# Nanobody design against a barrier-to-autointegration factor-like protein

The target is the barrier-to-autointegration factor-like protein of Cololabis saira.

Target sequence: MADDTKKHRAFVAELMWSKPVTALPGIGEKKLGKNLRTQGFTRASAVLGHFVQMGRDPEKFKKWLKDDIRAKIHQADLCTRALVEWCDAFL

Starting nanobody, numbered sequentially along the chain: QVKLEESGGGLVQAGGSLRLSCAASGRTFSIRIAGWFRQTPGKERELVAAIVFKSDSTHYADSVKGRFTISRDNAKSTVYLQMNSLKPEDTAVYYCAALDGIDIEPYWGPGTQVTVSS

This is the structural model for those sequences.
């Protein structure tokens, strides 16, 4: 909980130009980071790109994380909230 | 697609100044963030400065704060890096970068060499 909040603040405060997918809140190295890399998403910016391609639709993106990347509901929510906030600040 | 071209690099003595320019052409209306990276042999590119178009906020590496200023001219689709009080450690290839809000894919220029002699 506290670590997730700190990770969220760090992610949304900075540009993500070369950050790995594990910089995304809710995305750990072992399962979800591995799954993302297996599907070709090696950088956080690539995941952000996918979110934008989905029209920045939080529900579509959360469903993709859960169905395709196998995220739990909490993990999908954390990641999606961070991307929404980042886009609002920088795009 | 966006094409970036840097200019203004060269050889300068320590303590001197250079101004880099990055001219953008193509689908420039979709650019949301532009910036400068630099790279020395054997190292990864590092962010030097960036400007966020939505807010005009600027971001700098600690090593260049107070010496470098990033700015832009919307009418010319050009981003600048004013580099003052140059040090030998600033020697690198400088790359202009732009982030497209549609594709979220960085565009890069070919780079321009900056060499600071002691």
């Amino acid at each position: 909980m506290a670590d997730d909040t700190k990770k969220h603040r760090a992610f949304v405060a900075e540009l993500m130009w070369s950050k790995p997918v594990t910089a995304l809140p809710g995305i750990g190295e072992k399962k979800l980071g591995k799954n993302l890399r297996t599907q070709g998403f090696t950088r956080a910016s690539a995941v952000l790109g996918h979110f934008v391609q989905m029209g920045r639709d939080p529900e579509k993106f959360k469903k993709w994380l859960k169905d395709d990347i196998r995220a739990k509901i909490h993990q999908a929510d954390l990641c999606t909230r961070a991307l929404v906030e980042w886009c609002d600040a920088f795009l | 697609q966006v094409k970036l071209e840097e200019s203004g690099g060269g050889l300068v003595q320590a303590g001197g100044s250079l101004r880099l320019s990055c001219a953008a052409s193509g689908r420039t209306f979709s650019i949301r963030i532009a910036g400068w990276f630099r790279q020395t042999p054997g190292k990864e590119r590092e962010l030097v400065a960036a400007i966020v178009f939505k807010s005009d906020s600027t971001h700098y590496a600690d090593s260049v704060k107070g010496r470098f200023t990033i700015s832009r001219d919307n009418a010319k689709s050009t981003v600048y890096l004013q580099m003052n009080s140059l040090k030998p450690e600033d020697t690198a290839v400088y790359y202009c970068a732009a982030l497209d809000g549609i594709d979220i894919e960085p565009y890069w220029g070919p780079g321009t060499q900056v060499t600071v002699s002691s």

All structures and binding effects here are computed, not measured, and may be mistaken.

## 1. L99Y+D103S

This CDR3 variant leaves predicted affinity about unchanged, so the starting design remains the current lead. Binder residue 99 moves from target W17 to L48 and L91, while binder I104 loses target L48, V52 and L91. The tyrosine seems to redistribute hydrophobic contact without a net gain. Neither side chain at 103 engages the target steadily.

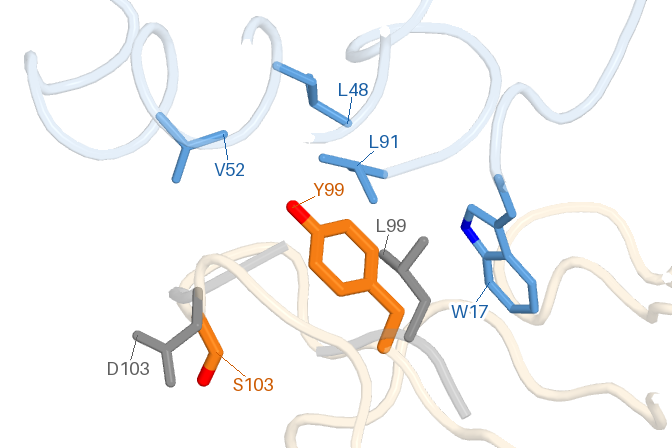
L99Y+D103S near target W17, L48, V52 and L91, with old side chains gray, new ones orange and target residues blue. Here and below, any dashes link polar atoms that lie close in one sampled model; the text goes by what most predictions agree on, which may be fewer bonds.

## 2. R32Y+L99F

The variant underperforms in silico. In the current lead, CDR1 residue R32 rests against target L91 and L99 against target W17. With both made aromatic, the complex cannot be modelled reliably, so the cause stays unclear.

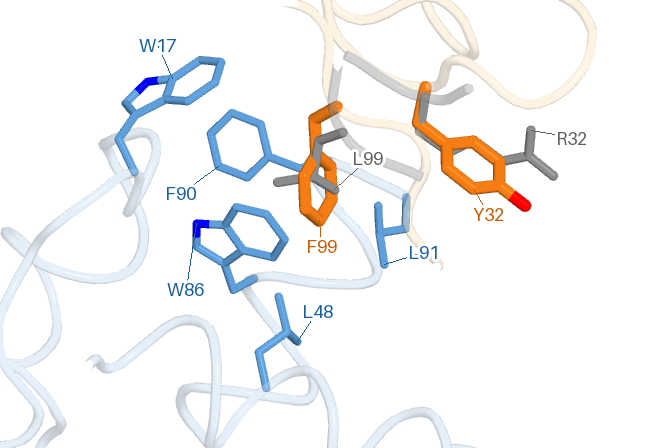
R32Y+L99F with target W17, L48, W86, F90 and L91.

## 3. A98V+P106Q

The predicted effect is positive, and this CDR3 variant becomes the current lead. Neither original residue holds a steady contact. Now V98 grazes target W17, while Q106 lies against that tryptophan and hydrogen-bonds to its backbone, although binder L99 loses touch with it. Glutamine's amide plausibly suits this loop's available backbone, but the swaps share the credit.

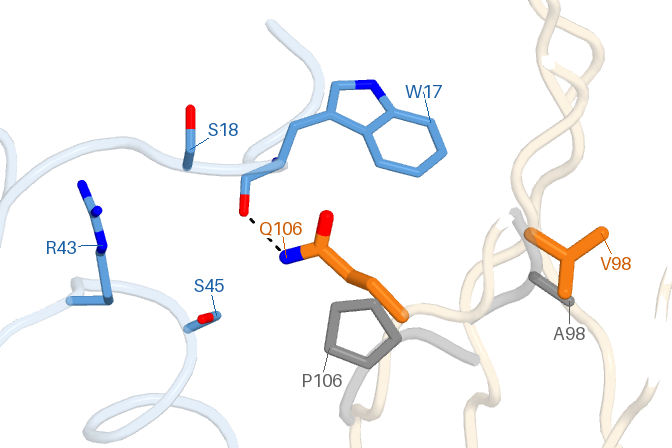
A98V+P106Q near target W17, S18, R43 and S45.

## 4. V52I+I104L

Predicted affinity decreases sharply. In the current lead, the binder's CDR2 residue V52 meets target F90, and its I104 covers target L48, G49, V52 and L91. Both swaps are conservative, yet no dependable binding arrangement emerges, and neither can be singled out.

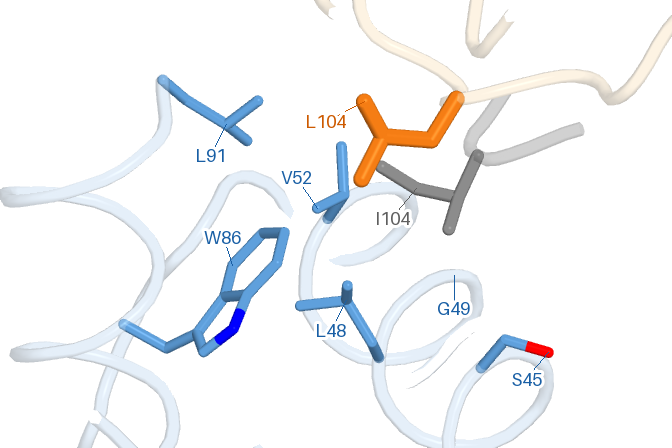
I104L with target S45, L48, G49, V52, W86 and L91.

## 5. R32I

This CDR1 swap is predicted to diminish binding. Isoleucine keeps the contact with target L91 and adds W86, so extra hydrophobic contact is not enough. Because L91 ends the target sequence shown, arginine's charge may suit a terminal carboxylate there.

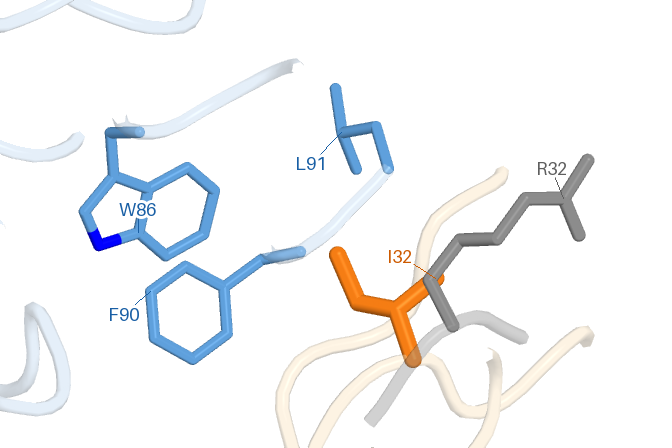
R32I beside target W86, F90 and L91.

## 6. V52L+V98I

The variant underperforms in silico. It enlarges both binder valines, one lying against target F90 and the other at the edge of target W17. Crowding is possible, but the modelled complex is too uncertain to show it.

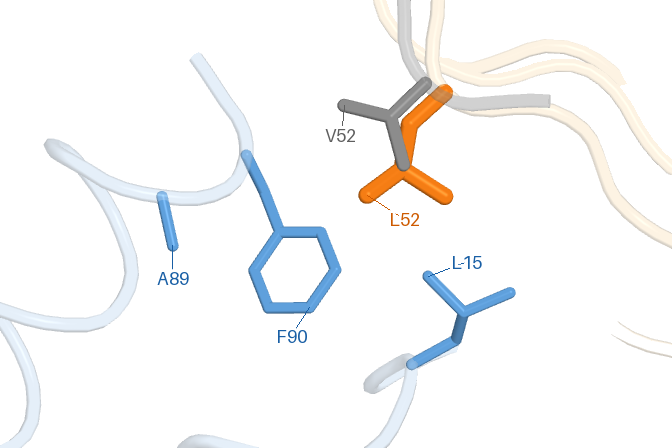
V52L near target L15, A89 and F90.

## 7. G35R+G101R

The predicted effect is negative. In CDR1, R35 replaces a faint contact with target W17 by a hydrogen bond to the target's M16 backbone. In CDR3, R101 comes close to target R56, where like charges probably repel. Binder R32 gains a hydrogen bond to the target's L91 backbone, but around target W17, the binder's A97 contact and Q106 hydrogen bond both disappear.

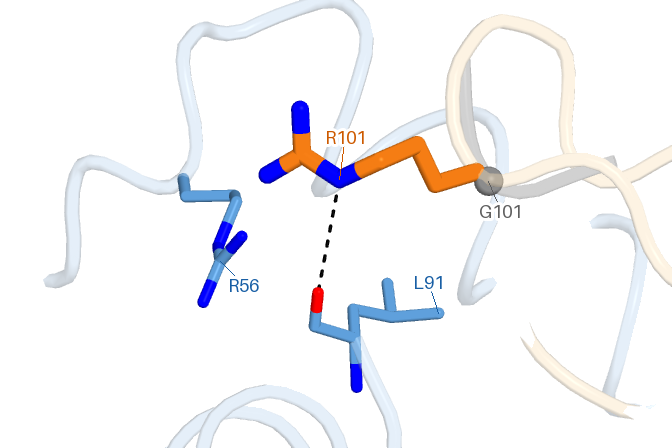
G101R near target R56 and L91.

## 8. R32N+I102V

Predicted affinity decreases. Binder N32 still meets target L91, and CDR3 residue 102 still only brushes target V52, so the contacts offer no explanation. Losing arginine's charge and reach would fit the R32I result, though this pair does not isolate it.

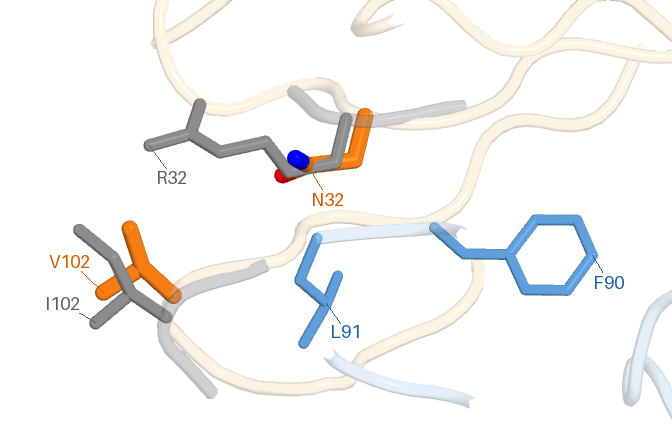
R32N+I102V with target F90 and L91.

## 9. G35T+G101L

The variant is predicted to diminish binding. Where the glycines made only light contact, T35 presses on target W17 and L101 on target L91. Binder R32 bonds to the target's L91 backbone and binder H59 reaches target L15, but binder I33 loses target F90. As with G35R+G101R, the binder's A97 contact and Q106 hydrogen bond at target W17 vanish, suggesting that a side chain at 35 displaces its neighbours.

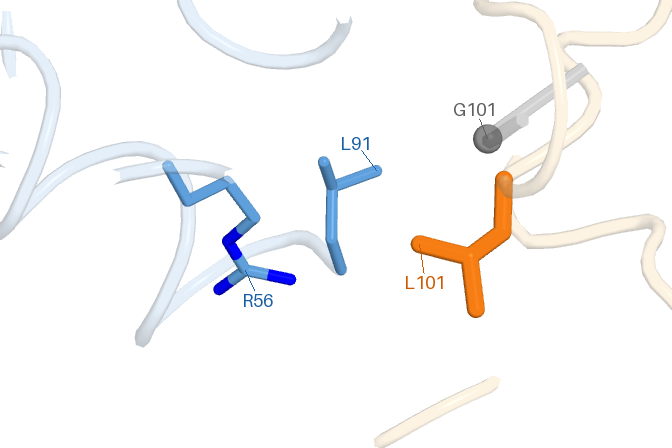
G101L near target R56 and L91.

## 10. I33L+V52A

This variant underperforms in silico. CDR1 residue 33 still contacts target L15, W17, W86 and F90, and binder A52 retains F90. Binder A50 and L99 even gain target L15 and W17, respectively, and R32 bonds to the target's L91 backbone. The contacts do not account for the decline.

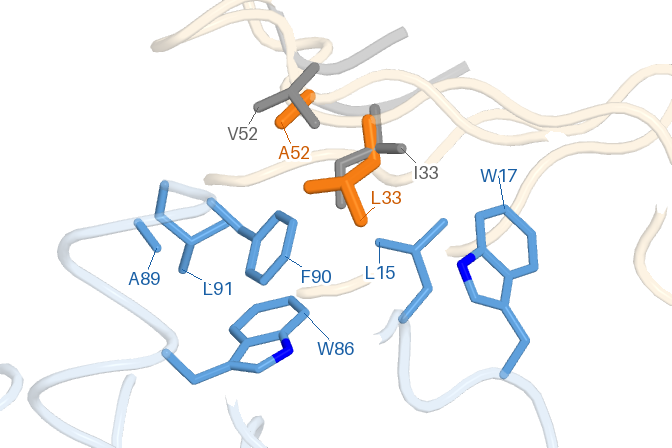
I33L+V52A among target L15, W17, W86, A89, F90 and L91.

## 11. V98D

The predicted effect is strongly negative, and the model cannot place the binder with confidence. Valine at 98 only skims target W17, so its role may be structural. An aspartate in a sheltered spot at the base of CDR3 could unsettle the loop.

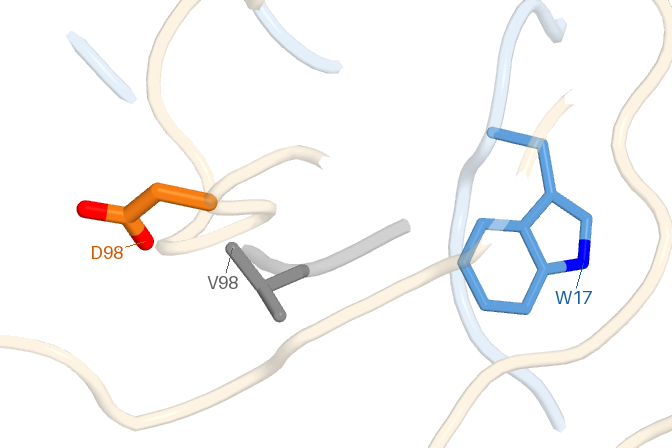
V98D near target W17.

## 12. G101L

Predicted affinity decreases with this swap alone. Leucine turns glycine's light touch on target V52 and L91 into firmer contact with L91. Since arginine here also accompanies a decline, CDR3 may need glycine's flexibility or small size.

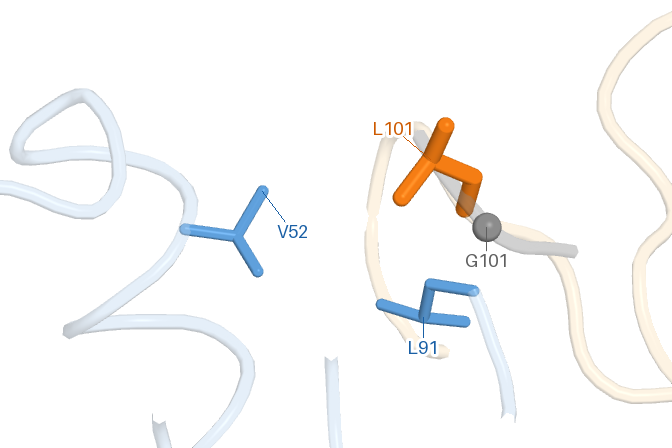
G101L beside target V52 and L91.

## 13. I102M+I104A

The variant outperforms the current lead in silico and replaces it. M102, like isoleucine, just brushes target V52. A104 keeps target L48 and V52 while giving up G49 and L91. Binder R32 gains a hydrogen bond to the target's L91 backbone, and binder Q106 loses its bond to target W17. Less bulk at 104 may seat CDR3 better, though methionine could also contribute.

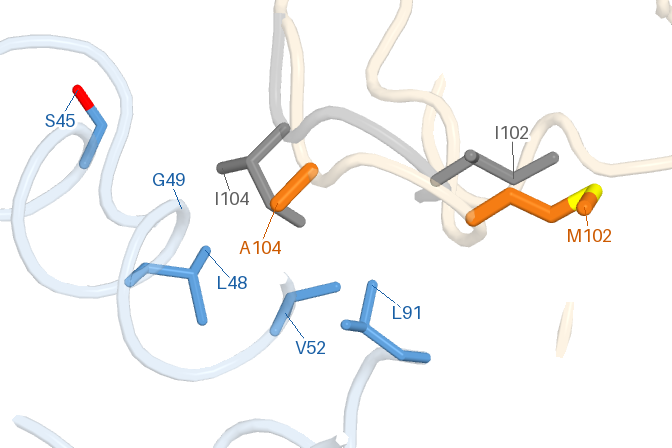
I102M+I104A with target S45, L48, G49, V52 and L91.

## 14. A104G

This swap is predicted to boost binding and is carried forward. Glycine only skims target S45, L48, G49 and V52, but binder L99 now reaches target L48 and L91, and the binder's D103 backbone hydrogen-bonds to target Q53. Binder R32 loses its hydrogen bond to target L91. Removing the side chain apparently lets CDR3 settle against this helix so that neighbouring residues engage.

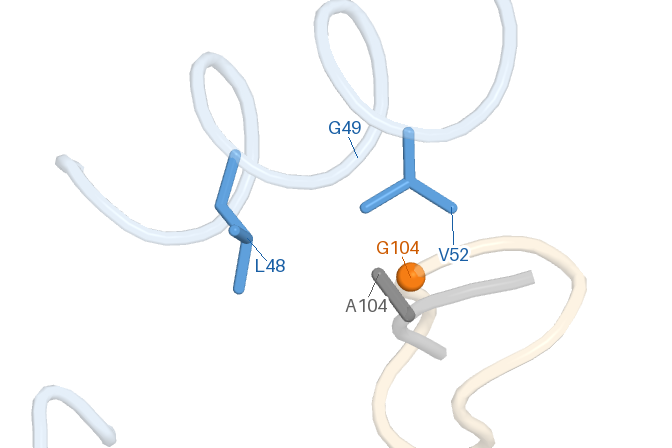
A104G facing target L48, G49 and V52.

## 15. A34W+F53L

Predicted affinity increases, making this variant the current lead. CDR1 residue 34 makes only marginal contact with target W17 before and after, and CDR2 residue 53 has no steady partner. The contacts leave the gain unexplained; better support for the binder's loops is one possibility.

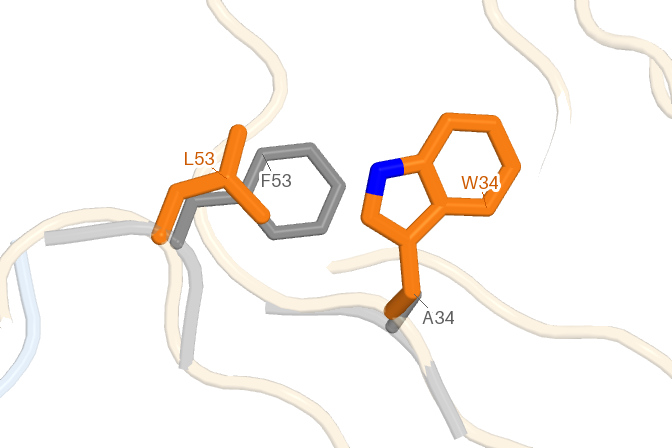
A34W+F53L, with no target residue close enough to draw.

## 16. G101Y+D103S

The variant underperforms in silico by a wide margin. Y101 leans on target L91, but residue 103 loses its backbone hydrogen bond to target Q53 and merely grazes G49 and Q53. Binder E105 also loses its bond to Q53. A backbone bond need not depend on aspartate, so a loop shifted by tyrosine is plausible, though D103S may share responsibility.

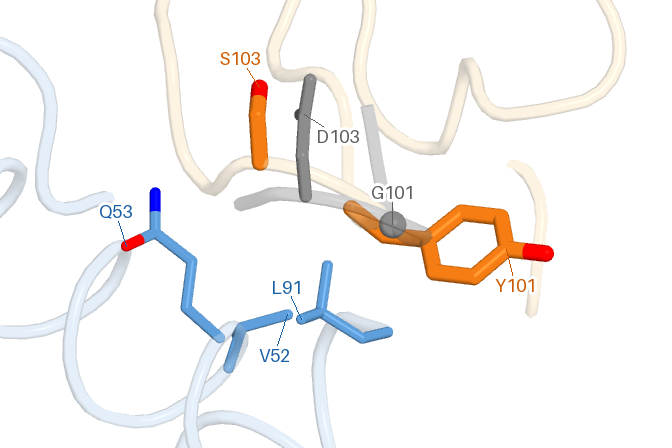
G101Y+D103S near target V52, Q53 and L91.

## 17. A50L

The predicted effect of this CDR2 swap is strongly negative. Alanine scarcely reaches target L15, whereas leucine presses on L15 and W17. Binder L99 and W108 gain target W17, but binder I33 loses L15 and framework L47 loses W17. Leucine seems to wedge into an already filled region.

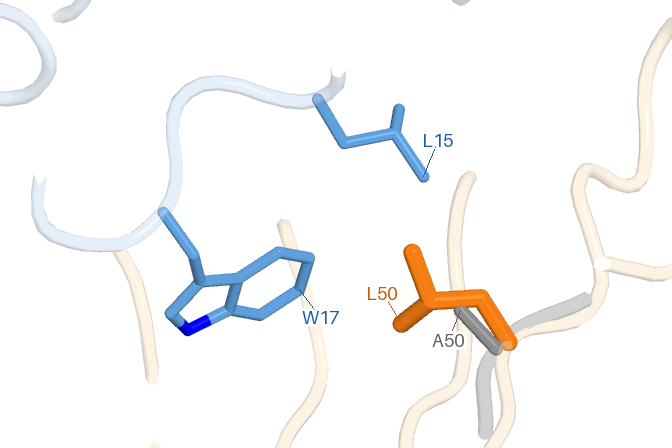
A50L against target L15 and W17.

## 18. I33V

Predicted affinity is essentially unchanged, and the current lead stays. Valine keeps target L15 and W17 but falls short of W86 and F90. Binder V52 takes up contact with target L15 as binder H59 loses it. A smaller β-branched residue appears tolerable here.

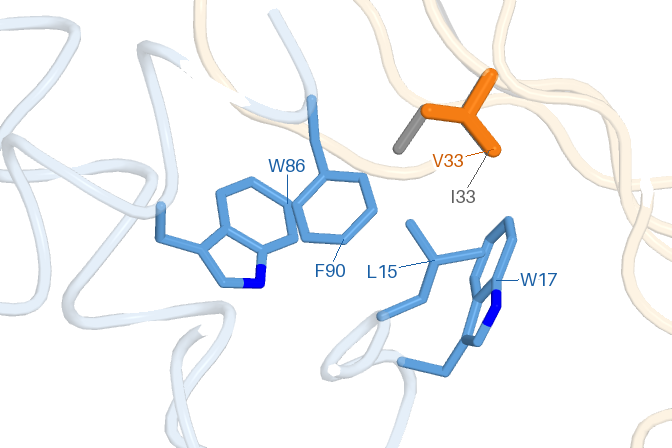
I33V among target L15, W17, W86 and F90.

## 19. Q106M

The swap is predicted to diminish binding. Methionine still lies against target W17 but cannot replace glutamine's hydrogen bond to its backbone, which suggests that the amide contributes in the current lead.

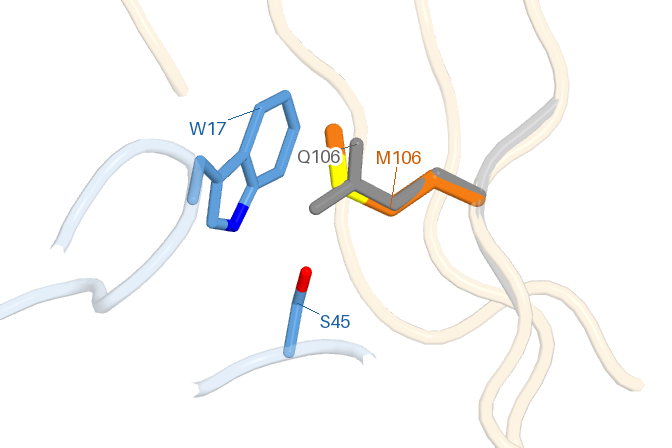
Q106M near target W17 and S45.

## What the predictions favor

The best design is variant 15, carrying A34W, F53L, A98V, I102M, I104G and P106Q. It far outperforms the start in silico, and its interface is modelled with confidence.

Final sequence: QVKLEESGGGLVQAGGSLRLSCAASGRTFSIRIWGWFRQTPGKERELVAAIVLKSDSTHYADSVKGRFTISRDNAKSTVYLQMNSLKPEDTAVYYCAVLDGMDGEQYWGPGTQVTVSS

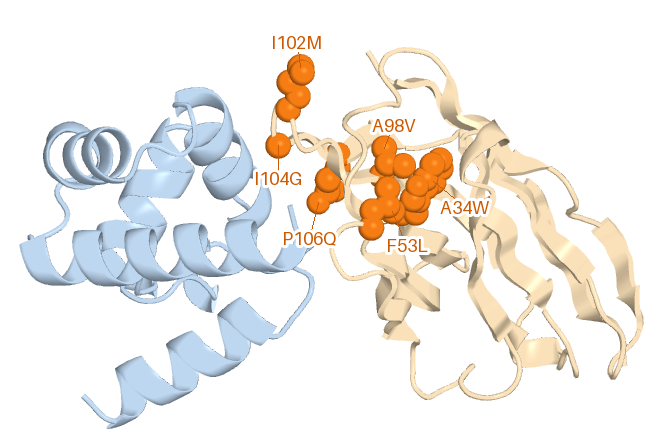
The final complex, with the target pale blue, the binder pale orange and side chains that differ from the start as orange spheres.

The predictions favor a close hydrophobic fit around target W17, supplied by binder I33, F37, L47 and A97, with glutamine at 106 bonding to the tryptophan's backbone. Binder I33 also spans target L15, W86 and F90, although valine does about as well. Binder H59 covers target L15, and binder V52 meets target F90.

At the target's C-terminal end, they favor long, basic side chains: binder R32 and K54 hydrogen-bond to the backbones of target L91 and D88, respectively. Along the target's L48–Q53 helix, glycine at binder 104 appears to make room for L99 to contact target L48, W86 and L91, and for the D103 backbone and E105 to bond with target Q53.

They disfavor bulk at binder positions 50 and 101, aspartate at 98, and removing the arginine at 32 or the amide at 106. With less certainty, since the evidence comes from paired swaps, they also disfavor replacing binder G35 or V52 and placing positive charge near target R56. Added contact often accompanies weaker predicted binding here, so a larger side chain needs checking for what it displaces.